# Substitutions in a minibinder against a Knr4/Smi1-like domain-containing protein

The target was a Knr4/Smi1-like domain-containing protein from Bacillaceae.

Target sequence: MNKAFKIIEDNIEEADFLGSVEENEIIEAENRLKLQFPESYKQFIKHYGLGDIFGEEIYGLGVEPLGIPSVIWITELLRKEMELPKDYLVIYNSGVNNEYHAIDCNPNENFGSVISFTEGISFKEQEINMEFSSFGEFFLKLLENNN

Starting minibinder sequence: MSKKEFYKLFSRFRRLREEIEAERGEEVTLMALFEANKDLLRKYLSEKQFEKFKRYTKQGDRR

In silico complex, binder last:
Amino acid sequence: MNKAFKIIEDNIEEADFLGSVEENEIIEAENRLKLQFPESYKQFIKHYGLGDIFGEEIYGLGVEPLGIPSVIWITELLRKEMELPKDYLVIYNSGVNNEYHAIDCNPNENFGSVISFTEGISFKEQEINMEFSSFGEFFLKLLENNN
Amino acid sequence: MSKKEFYKLFSRFRRLREEIEAERGEEVTLMALFEANKDLLRKYLSEKQFEKFKRYTKQGDRR
């Protein structure tokens, strides 16, 4: 996460983030979603809340739970519409081909890994590939690709 | 407009749509409400904020 934060601060004019979020709001989100956020995603939320840089938006906290672009809003929406498994946390929409990225929050050796999937196809009917081993790795790559 | 004010404005915009639907007894899309108010929104929003507001409007109309 330190490299990612440096890229943001070196390019702050390209950033449009809501701002820092308190730990208790993260705990409330974890309790509501019934999963634990990985540490690198919590660090992002604590520093930036939610928003975009270089036109790439990361869902997060700081707005009402069912407000756009809350991570709670989009995760609960896709649980309902696509039967997204309850251990996935939806953090990114590329804006292309209805592609989303989610963090796998299952408490196993893959905890914190990032997968991609397509909206409009049942989650069970599509191939799910692990794209990154952590949110921090995903976010750094996203920033480097768009800087 | 400040970043915090932007997100609050969008939340109030969604509530406005709900109030209009309740008053009229018919469905109103966020996009229709956005188009009806876009000149006013352009006065208060930067170009980047205006396009973000439009994007959120589309996401809010998903059902």

All structures and binding outcomes described here were predicted computationally, and none was measured.

## 1. T29→S

The substitution T29→S, in a binder loop, was expected to leave affinity essentially unchanged. Neither threonine nor serine made a lasting contact with the target, so the missing methyl group probably mattered little. The starting sequence remained the working design, on which the next step was built and against which it was judged.

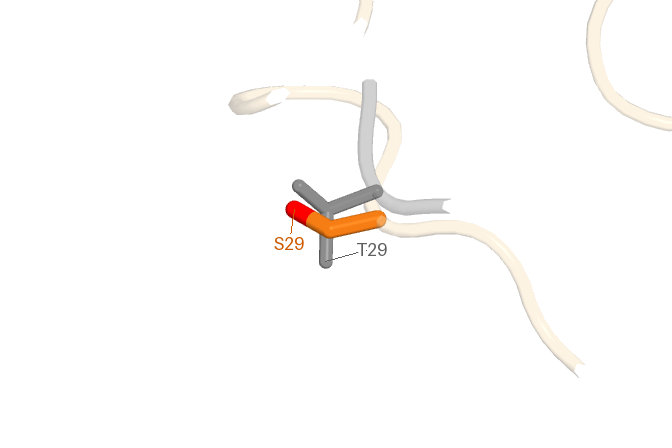
Binder T29→S, with the old side chain in gray and the new in orange; target residues, blue in close-ups, are too distant to appear here. The close-ups each come from a single predicted structure, whose polar contacts are dashed; the text follows the consensus of the predictions, so the two can differ.

## 2. R55→Y

R55→Y, in binder helix 3, had no appreciable effect on predicted affinity and was not adopted. Arginine had formed a salt bridge with target E57, whereas tyrosine only grazed target E57 and N93. Elsewhere, binder K3 gained a salt bridge with target D16 and a hydrogen bond to the target F17 backbone, and binder K48 came to rest against D16. Either these gains offset the loss, or the original bridge contributed little.

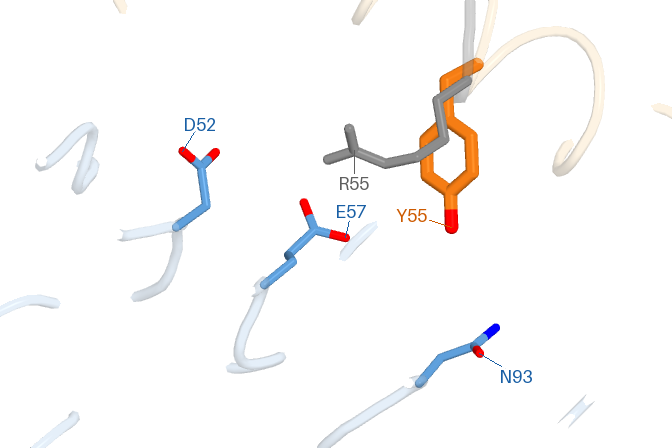
Binder R55→Y beside target D52, E57 and N93.

## 3. Y56→W

Y56→W, in helix 3, was expected to reduce affinity. The tyrosine had hydrogen-bonded to target E57 while lying against E57, I68 and P69. With tryptophan, the binder could not be placed reliably on the target, so no new contacts could be assigned. The larger indole may have fitted poorly, and it lacked tyrosine's hydroxyl. Y56 was retained.

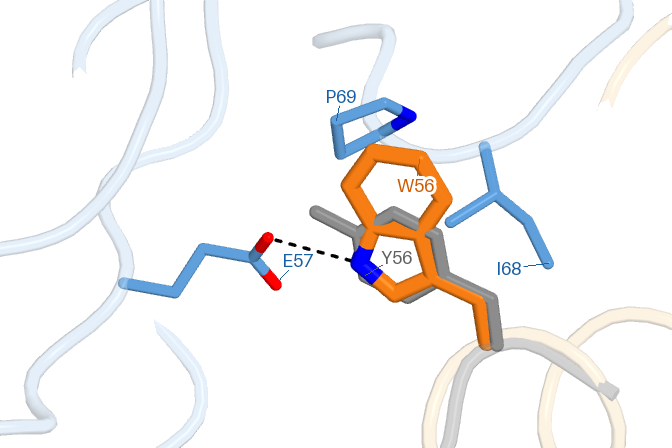
Binder Y56→W with target E57, I68 and P69.

## 4. K52→H

A reduction in affinity was expected from K52→H, in helix 3. Lysine had formed salt bridges with target D16 and D52, and the histidine variant gave no trustworthy binding geometry. Being shorter and mostly uncharged at neutral pH, histidine was probably a poor partner for these carboxylates. The working design kept its lysine.

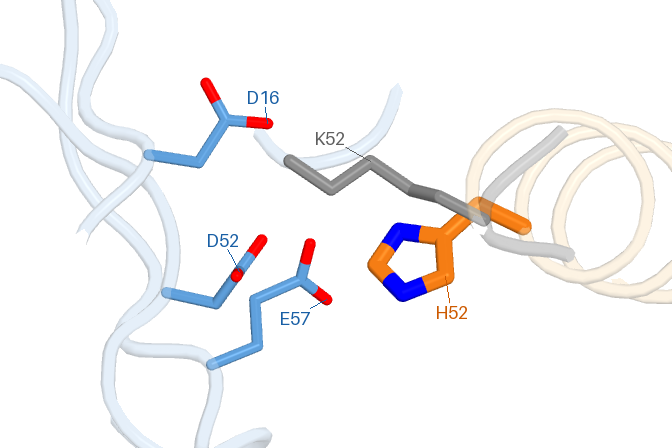
Binder K52→H near target D16, D52 and E57.

## 5. F10→M + K52→N + Y56→S

Together, F10→M + K52→N + Y56→S were expected to reduce affinity greatly, and they were discarded. Binder F10, in helix 1, had leaned on target I68. In helix 3, K52 had paired with target D16 and D52, and Y56 had engaged target E57, I68 and P69. The variant's position on the target was too uncertain to interpret. Removing aromatic surface along with a positive charge plausibly undermined the interface, although the loss could not be divided among the substitutions.

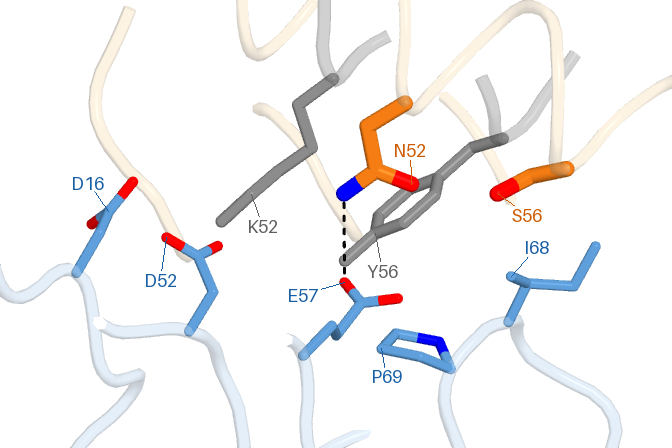
Binder K52→N and Y56→S with target D16, D52, E57, I68 and P69.

## 6. K48→E

The helix 3 substitution K48→E was expected to reduce affinity and was not kept. Lysine had donated a hydrogen bond to the backbone of target E14, while glutamate found no stable partner. Binder K4 also lost contact with target L18, and binder R14 with target I68, though binder K3 gained a salt bridge with target D16. A carboxylate could not donate the original hydrogen bond and was probably repelled by this acidic part of the target.

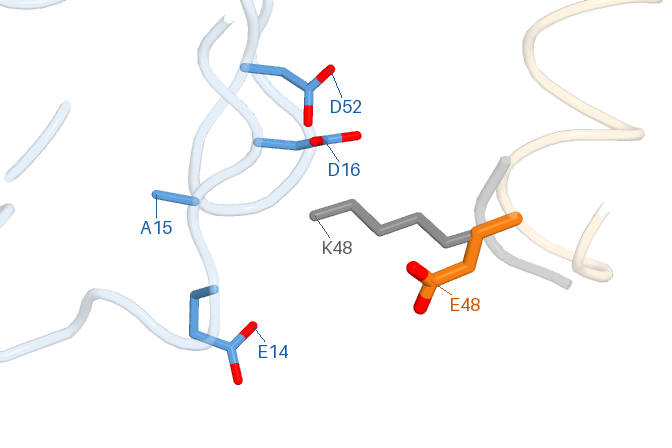
Binder K48→E near target E14, A15, D16 and D52.

## 7. K3→P

K3→P, near the start of helix 1, was expected to enhance affinity greatly, and the variant became the working design. Proline rested against target D16, as lysine had. Binder R14 gained a salt bridge with target E64 but left target I68, binder Y7 left target V63, and binder R62 lost its hydrogen bond to target Y100.

These contacts did not readily explain so large a gain. Proline restricts the backbone and is often well accommodated in the first turn of a helix, so it may have steadied this end of the binder against the target.

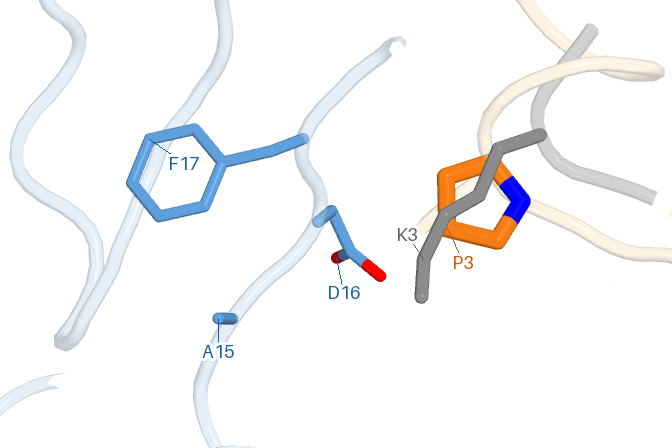
Binder K3→P beside target A15, D16 and F17.

## 8. Y56→F + Q59→A + R62→K

A large reduction in affinity was expected for Y56→F + Q59→A + R62→K, all in helix 3. Binder F56 still lay against target E57, I68 and P69 but had no hydroxyl to bond with E57. Alanine preserved glutamine's contact with target W73. Lysine at binder position 62, despite its charge, did not maintain arginine's salt bridges with target E81 and E119, perhaps because these required the longer, broader guanidinium-tipped side chain. The individual effects were not separated, and none of the substitutions was carried forward.

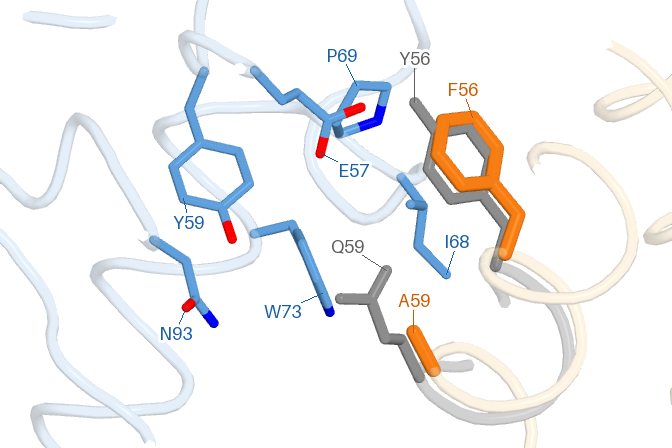
Binder Y56→F and Q59→A with target E57, I68, P69 and W73.

## 9. S11→G + R14→M + L40→E

The combination S11→G + R14→M + L40→E was expected to enhance affinity, and all three joined P3 in the working design. In helix 1, glycine gave up serine's hydrogen bond to target E64. Binder R14 had formed a salt bridge with target E64, bonded to the target L66 backbone and touched G67; methionine instead settled against target I68. Binder position 40, in helix 2, had no persistent target contact before or after.

A flexible, nonpolar side chain suited the isoleucine chemically and may have outweighed the lost polar contacts. However, no substitution in this set was tested alone.

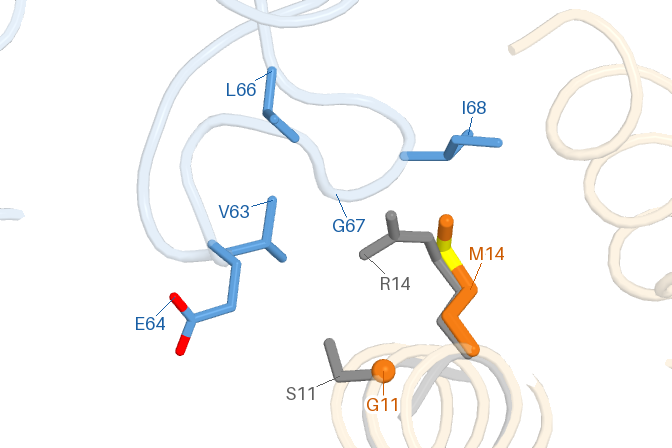
Binder S11→G and R14→M alongside target V63, E64, L66, G67 and I68.

## 10. R15→E + Q59→R + R62→M

R15→E + Q59→R + R62→M was expected to reduce affinity, so the working design stood. Binder R15, in helix 1, had formed a salt bridge with target E64 that glutamate could not replace. In helix 3, R59 kept the contact with target W73, reached I68, hydrogen-bonded to Y100 and paired with E119. Binder M62 merely brushed target L77, forfeiting the bridges to E81 and E119, and binder R55 lost its bridge to target E57. The new contacts of R59 apparently did not compensate for these losses and for a less positive charge facing an acidic target.

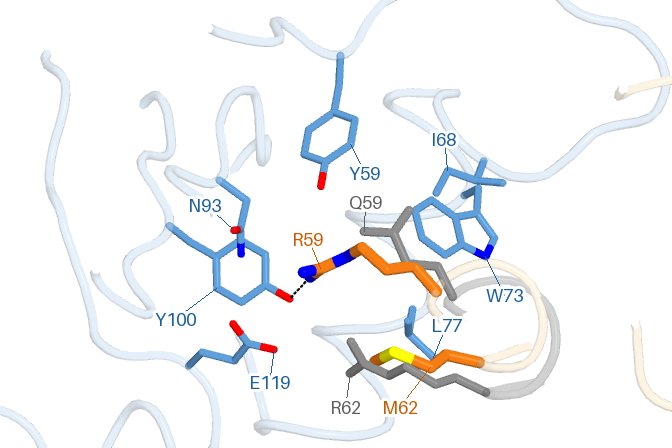
Binder Q59→R and R62→M among target I68, W73, L77, Y100 and E119.

## 11. R55→N + R62→Q + R63→E

Introducing R55→N + R62→Q + R63→E was expected to reduce affinity. The neutral amides in helix 3 made no lasting contacts, eliminating the salt bridges from binder position 55 to target E57 and from position 62 to target E81 and E119. The binder's terminal R63 had only skimmed target K80, whereas E63 lay against target W73 and hydrogen-bonded to it. Other contacts shifted: binder M14 and R15 reached target P65, binder Q59 moved from target W73 to I68, and helix 1 lost its K4 contact with target L18 and its Y7 hydrogen bond to the target D16 backbone. Removing so much positive charge was a likely cause of the decline, and the set was dropped.

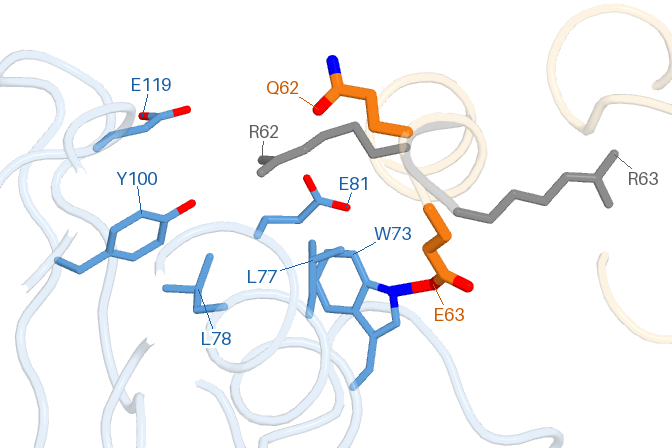
Binder R62→Q and R63→E near target W73, L77, E81 and E119.

## 12. P3→I + M14→I + R63→Y

With P3→I + M14→I + R63→Y, affinity was expected to be greatly reduced, and the variant was set aside. Binder I3 touched target F17 and L18 in addition to D16. At binder position 14, isoleucine made only marginal contact with target G67 and I68, and the terminal tyrosine exchanged a faint contact with target K80 for faint ones with L77 and E81. Binder Y7 gained target V63 but lost its bond to the D16 backbone, and binder R62 lost target E81. Losing proline's rigidity or methionine's reach could each have contributed.

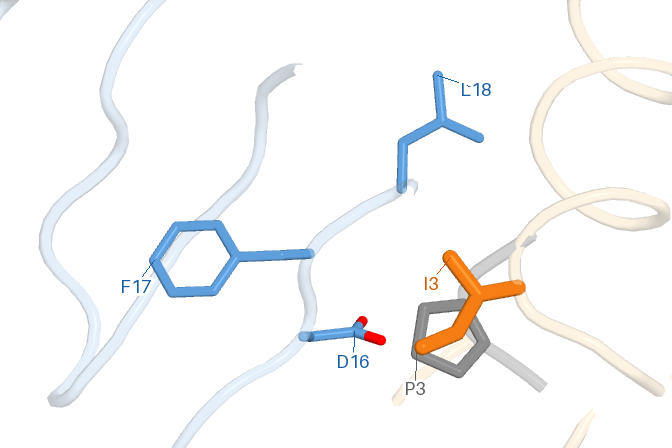
Binder P3→I beside target D16, F17 and L18.

## 13. Y7→F

Predicted affinity stayed about the same after Y7→F, in helix 1, and tyrosine was retained. Phenylalanine could not hydrogen-bond to the target D16 backbone, but it preserved the contacts with target L18, L50 and P69 and added F17 and G51. Binder M14 and R15 gained contacts around target P65, while binder K4 lost target L18 and binder Q59 lost target W73. The result suggested that the hydroxyl was dispensable as long as the ring occupied this largely nonpolar patch.

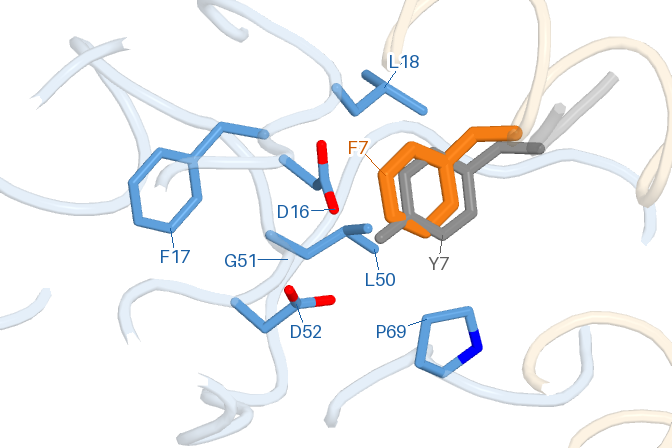
Binder Y7→F with target D16, F17, L18, L50, G51 and P69.

## 14. Y56→H + R62→Y + R63→Q

Y56→H + R62→Y + R63→Q was expected to reduce affinity sharply and was not adopted. Histidine still hydrogen-bonded to target E57 and touched I68 and P69, but its smaller ring no longer lay against E57. Binder Y62 contacted target E119 without the former salt bridges to E81 and E119, and binder Q63 rested on target L77 instead of grazing K80. The bond from binder Y7 to target D16 also disappeared. Reduced ring coverage at position 56 and lost charge at position 62 were plausible causes that this step could not distinguish.

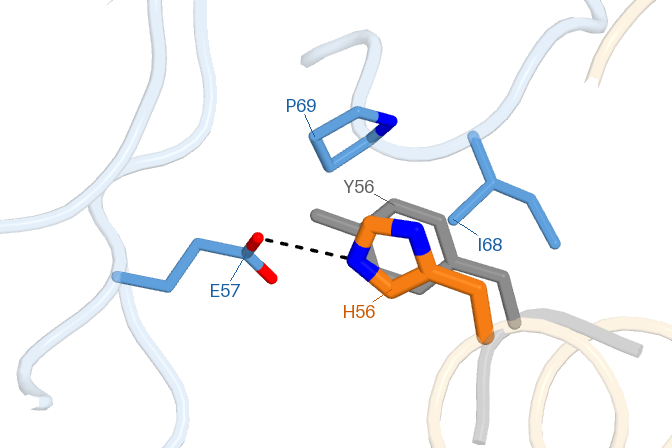
Binder Y56→H with target E57, I68 and P69.

## 15. P3→L

On its own, P3→L was expected to reduce affinity greatly, so proline stayed in helix 1. Leucine touched target F17 as well as D16, while binder Y7 gained target V63 and lost its hydrogen bond to the D16 backbone. That bond seemed an insufficient explanation, since its removal in step 13 had been tolerated. More plausibly, proline supplied a backbone constraint that additional nonpolar contact could not replace.

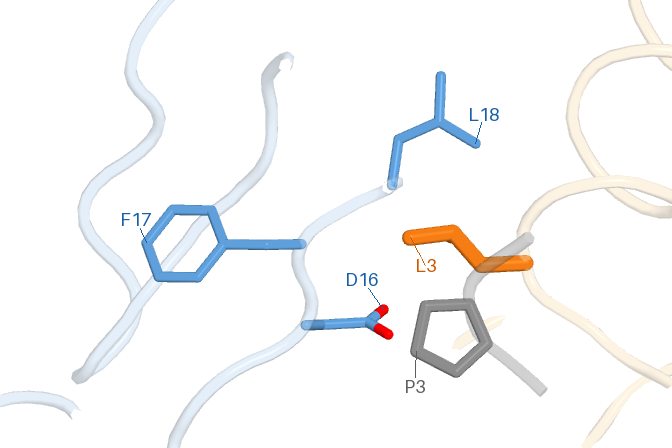
Binder P3→L beside target D16, F17 and L18.

## 16. M14→F

Reduced affinity was expected from M14→F, in helix 1. Methionine had lain against target I68, but phenylalanine made only a glancing contact with target L66, and binder Y7 lost its bond to the target D16 backbone. Hydrophobicity alone therefore seemed insufficient, perhaps because the rigid ring could not follow methionine's path to I68. M14 was kept.

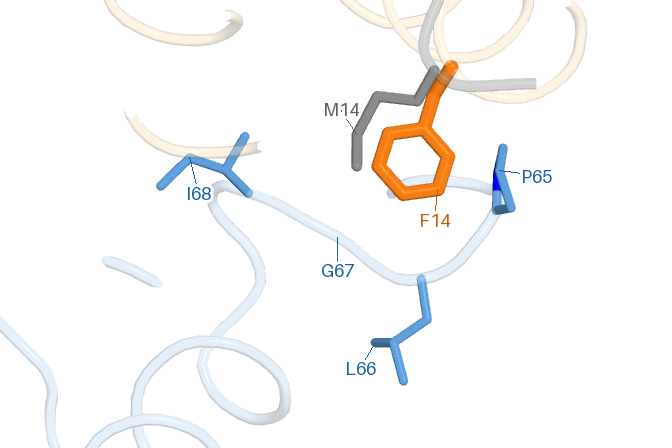
Binder M14→F alongside target P65, L66, G67 and I68.

## 17. Y56→R

Y56→R, in helix 3, was expected to reduce affinity by a wide margin and was rejected. Arginine replaced tyrosine's hydrogen bond to target E57 with a salt bridge and still touched target I68 and P69. Neighbouring binder R55, however, lost its own bridge to E57. The new charge apparently took over an existing partner while sacrificing a flat aromatic surface suited to the isoleucine and proline.

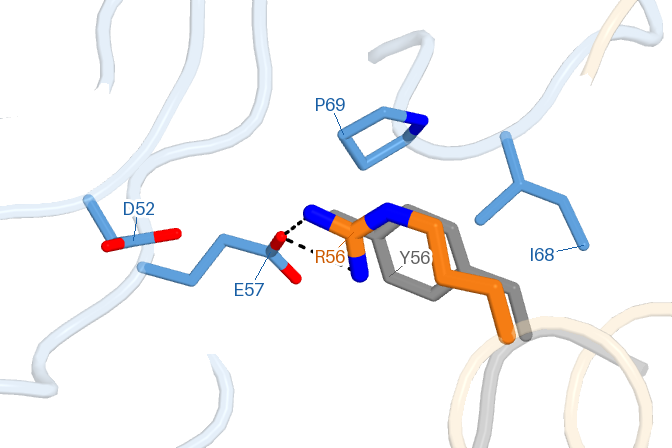
Binder Y56→R with target D52, E57, I68 and P69.

## 18. M14→A + K52→R + G60→R

The set M14→A + K52→R + G60→R was expected to reduce affinity greatly, leaving the working design unchanged. Alanine lost methionine's contact with target I68. In helix 3, binder K52 had by now been paired only with target D52, and arginine added D16. Binder R60 bonded to the target L66 backbone and pressed against I68, which glycine had scarcely reached. Binder Y7 exchanged its bond to target D16 for contact with V63. The added contacts gave no indication of the large decline, which may have reflected the truncation at position 14, difficulty accommodating the arginines, or both.

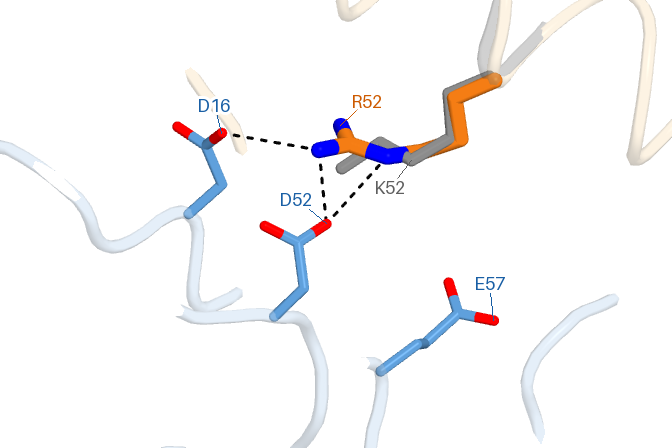
Binder K52→R near target D16, D52 and E57.

## 19. P3→K + K48→E + K52→R

A steep reduction in affinity was expected for P3→K + K48→E + K52→R, which was not carried forward. Binder K3 touched target D16 and F17, bonded to the D16 backbone and formed salt bridges with target D16 and D52. Binder K48 had paired with those same aspartates in the working design, but E48 made no stable contact. Binder R52 kept the bridge to target D52 and added E57, and binder Y7 again traded its target D16 bond for V63. Despite the new salt bridges, the outcome agreed with steps 6 and 7, which had separately favored lysine at position 48 and proline at position 3. The effect of K52→R remained unresolved.

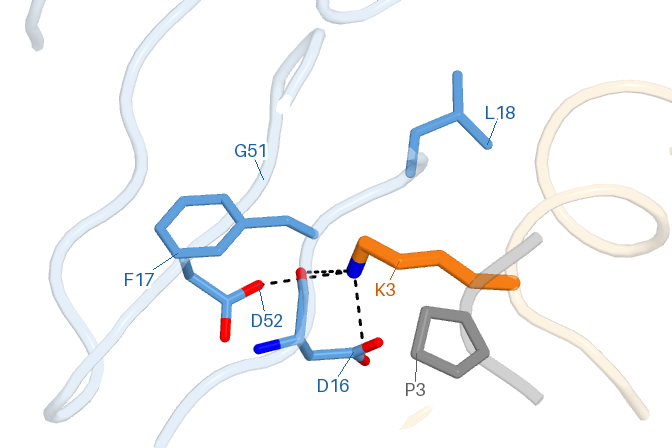
Binder P3→K with target D16, F17, L18, G51 and D52.

## Final design

The best design overall was that of step 9, which carried K3→P + S11→G + R14→M + L40→E. Together, these substitutions were expected to enhance affinity greatly over the starting sequence, and the interface was predicted with confidence.

Final sequence: MSPKEFYKLFGRFMRLREEIEAERGEEVTLMALFEANKDELRKYLSEKQFEKFKRYTKQGDRR

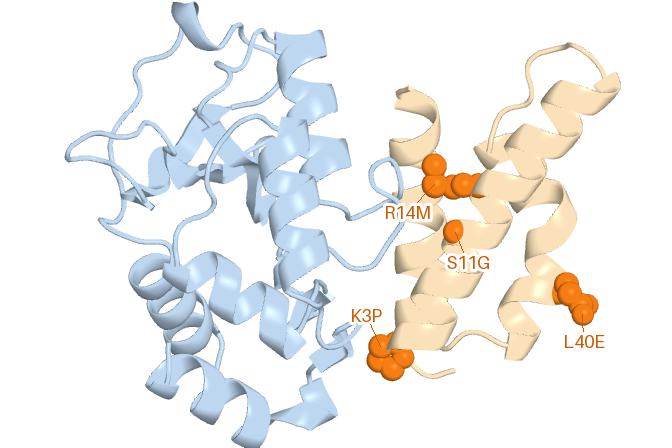
The whole final complex, with the target in pale blue, the binder in pale orange and the side chains that differ from the start as orange spheres.

## What the predictions favored against this target

The predictions favored a nonpolar centre in which binder Y7, F10, M14 and Y56 covered target L18, L50, I68 and P69, with binder Q59 resting on target W73. Binder position 56 preferred tyrosine, which combined a ring with a hydrogen bond to target E57: tryptophan and arginine each lowered predicted affinity, as did combinations containing serine, phenylalanine or histidine. Position 7 accepted tyrosine or phenylalanine. At position 14, flexible methionine outperformed phenylalanine, and isoleucine and alanine appeared only in unfavorable combinations. Proline at binder position 3 gave the clearest individual gain, outperforming both lysine and leucine, probably through its effect on the backbone.

Around this centre, the favored design met the target's acidic residues with positive side chains. Binder K48 and K52 faced the patch formed by target D16 and D52, binder R15 paired with target E64, and binder R62 with target E81 and E119. Single substitutions supported keeping both lysines. Every variant lacking R62 fared worse, though each also carried other changes, while the bridge from binder R55 to target E57 could be given up for tyrosine without evident cost.

The predictions thus argued against replacing binder P3 or Y56, placing a rigid ring at position 14 or an acid at position 48, and stripping positive charge from positions 52 and 62. Additional contacts alone were a poor guide, since several variants gained them while losing predicted affinity.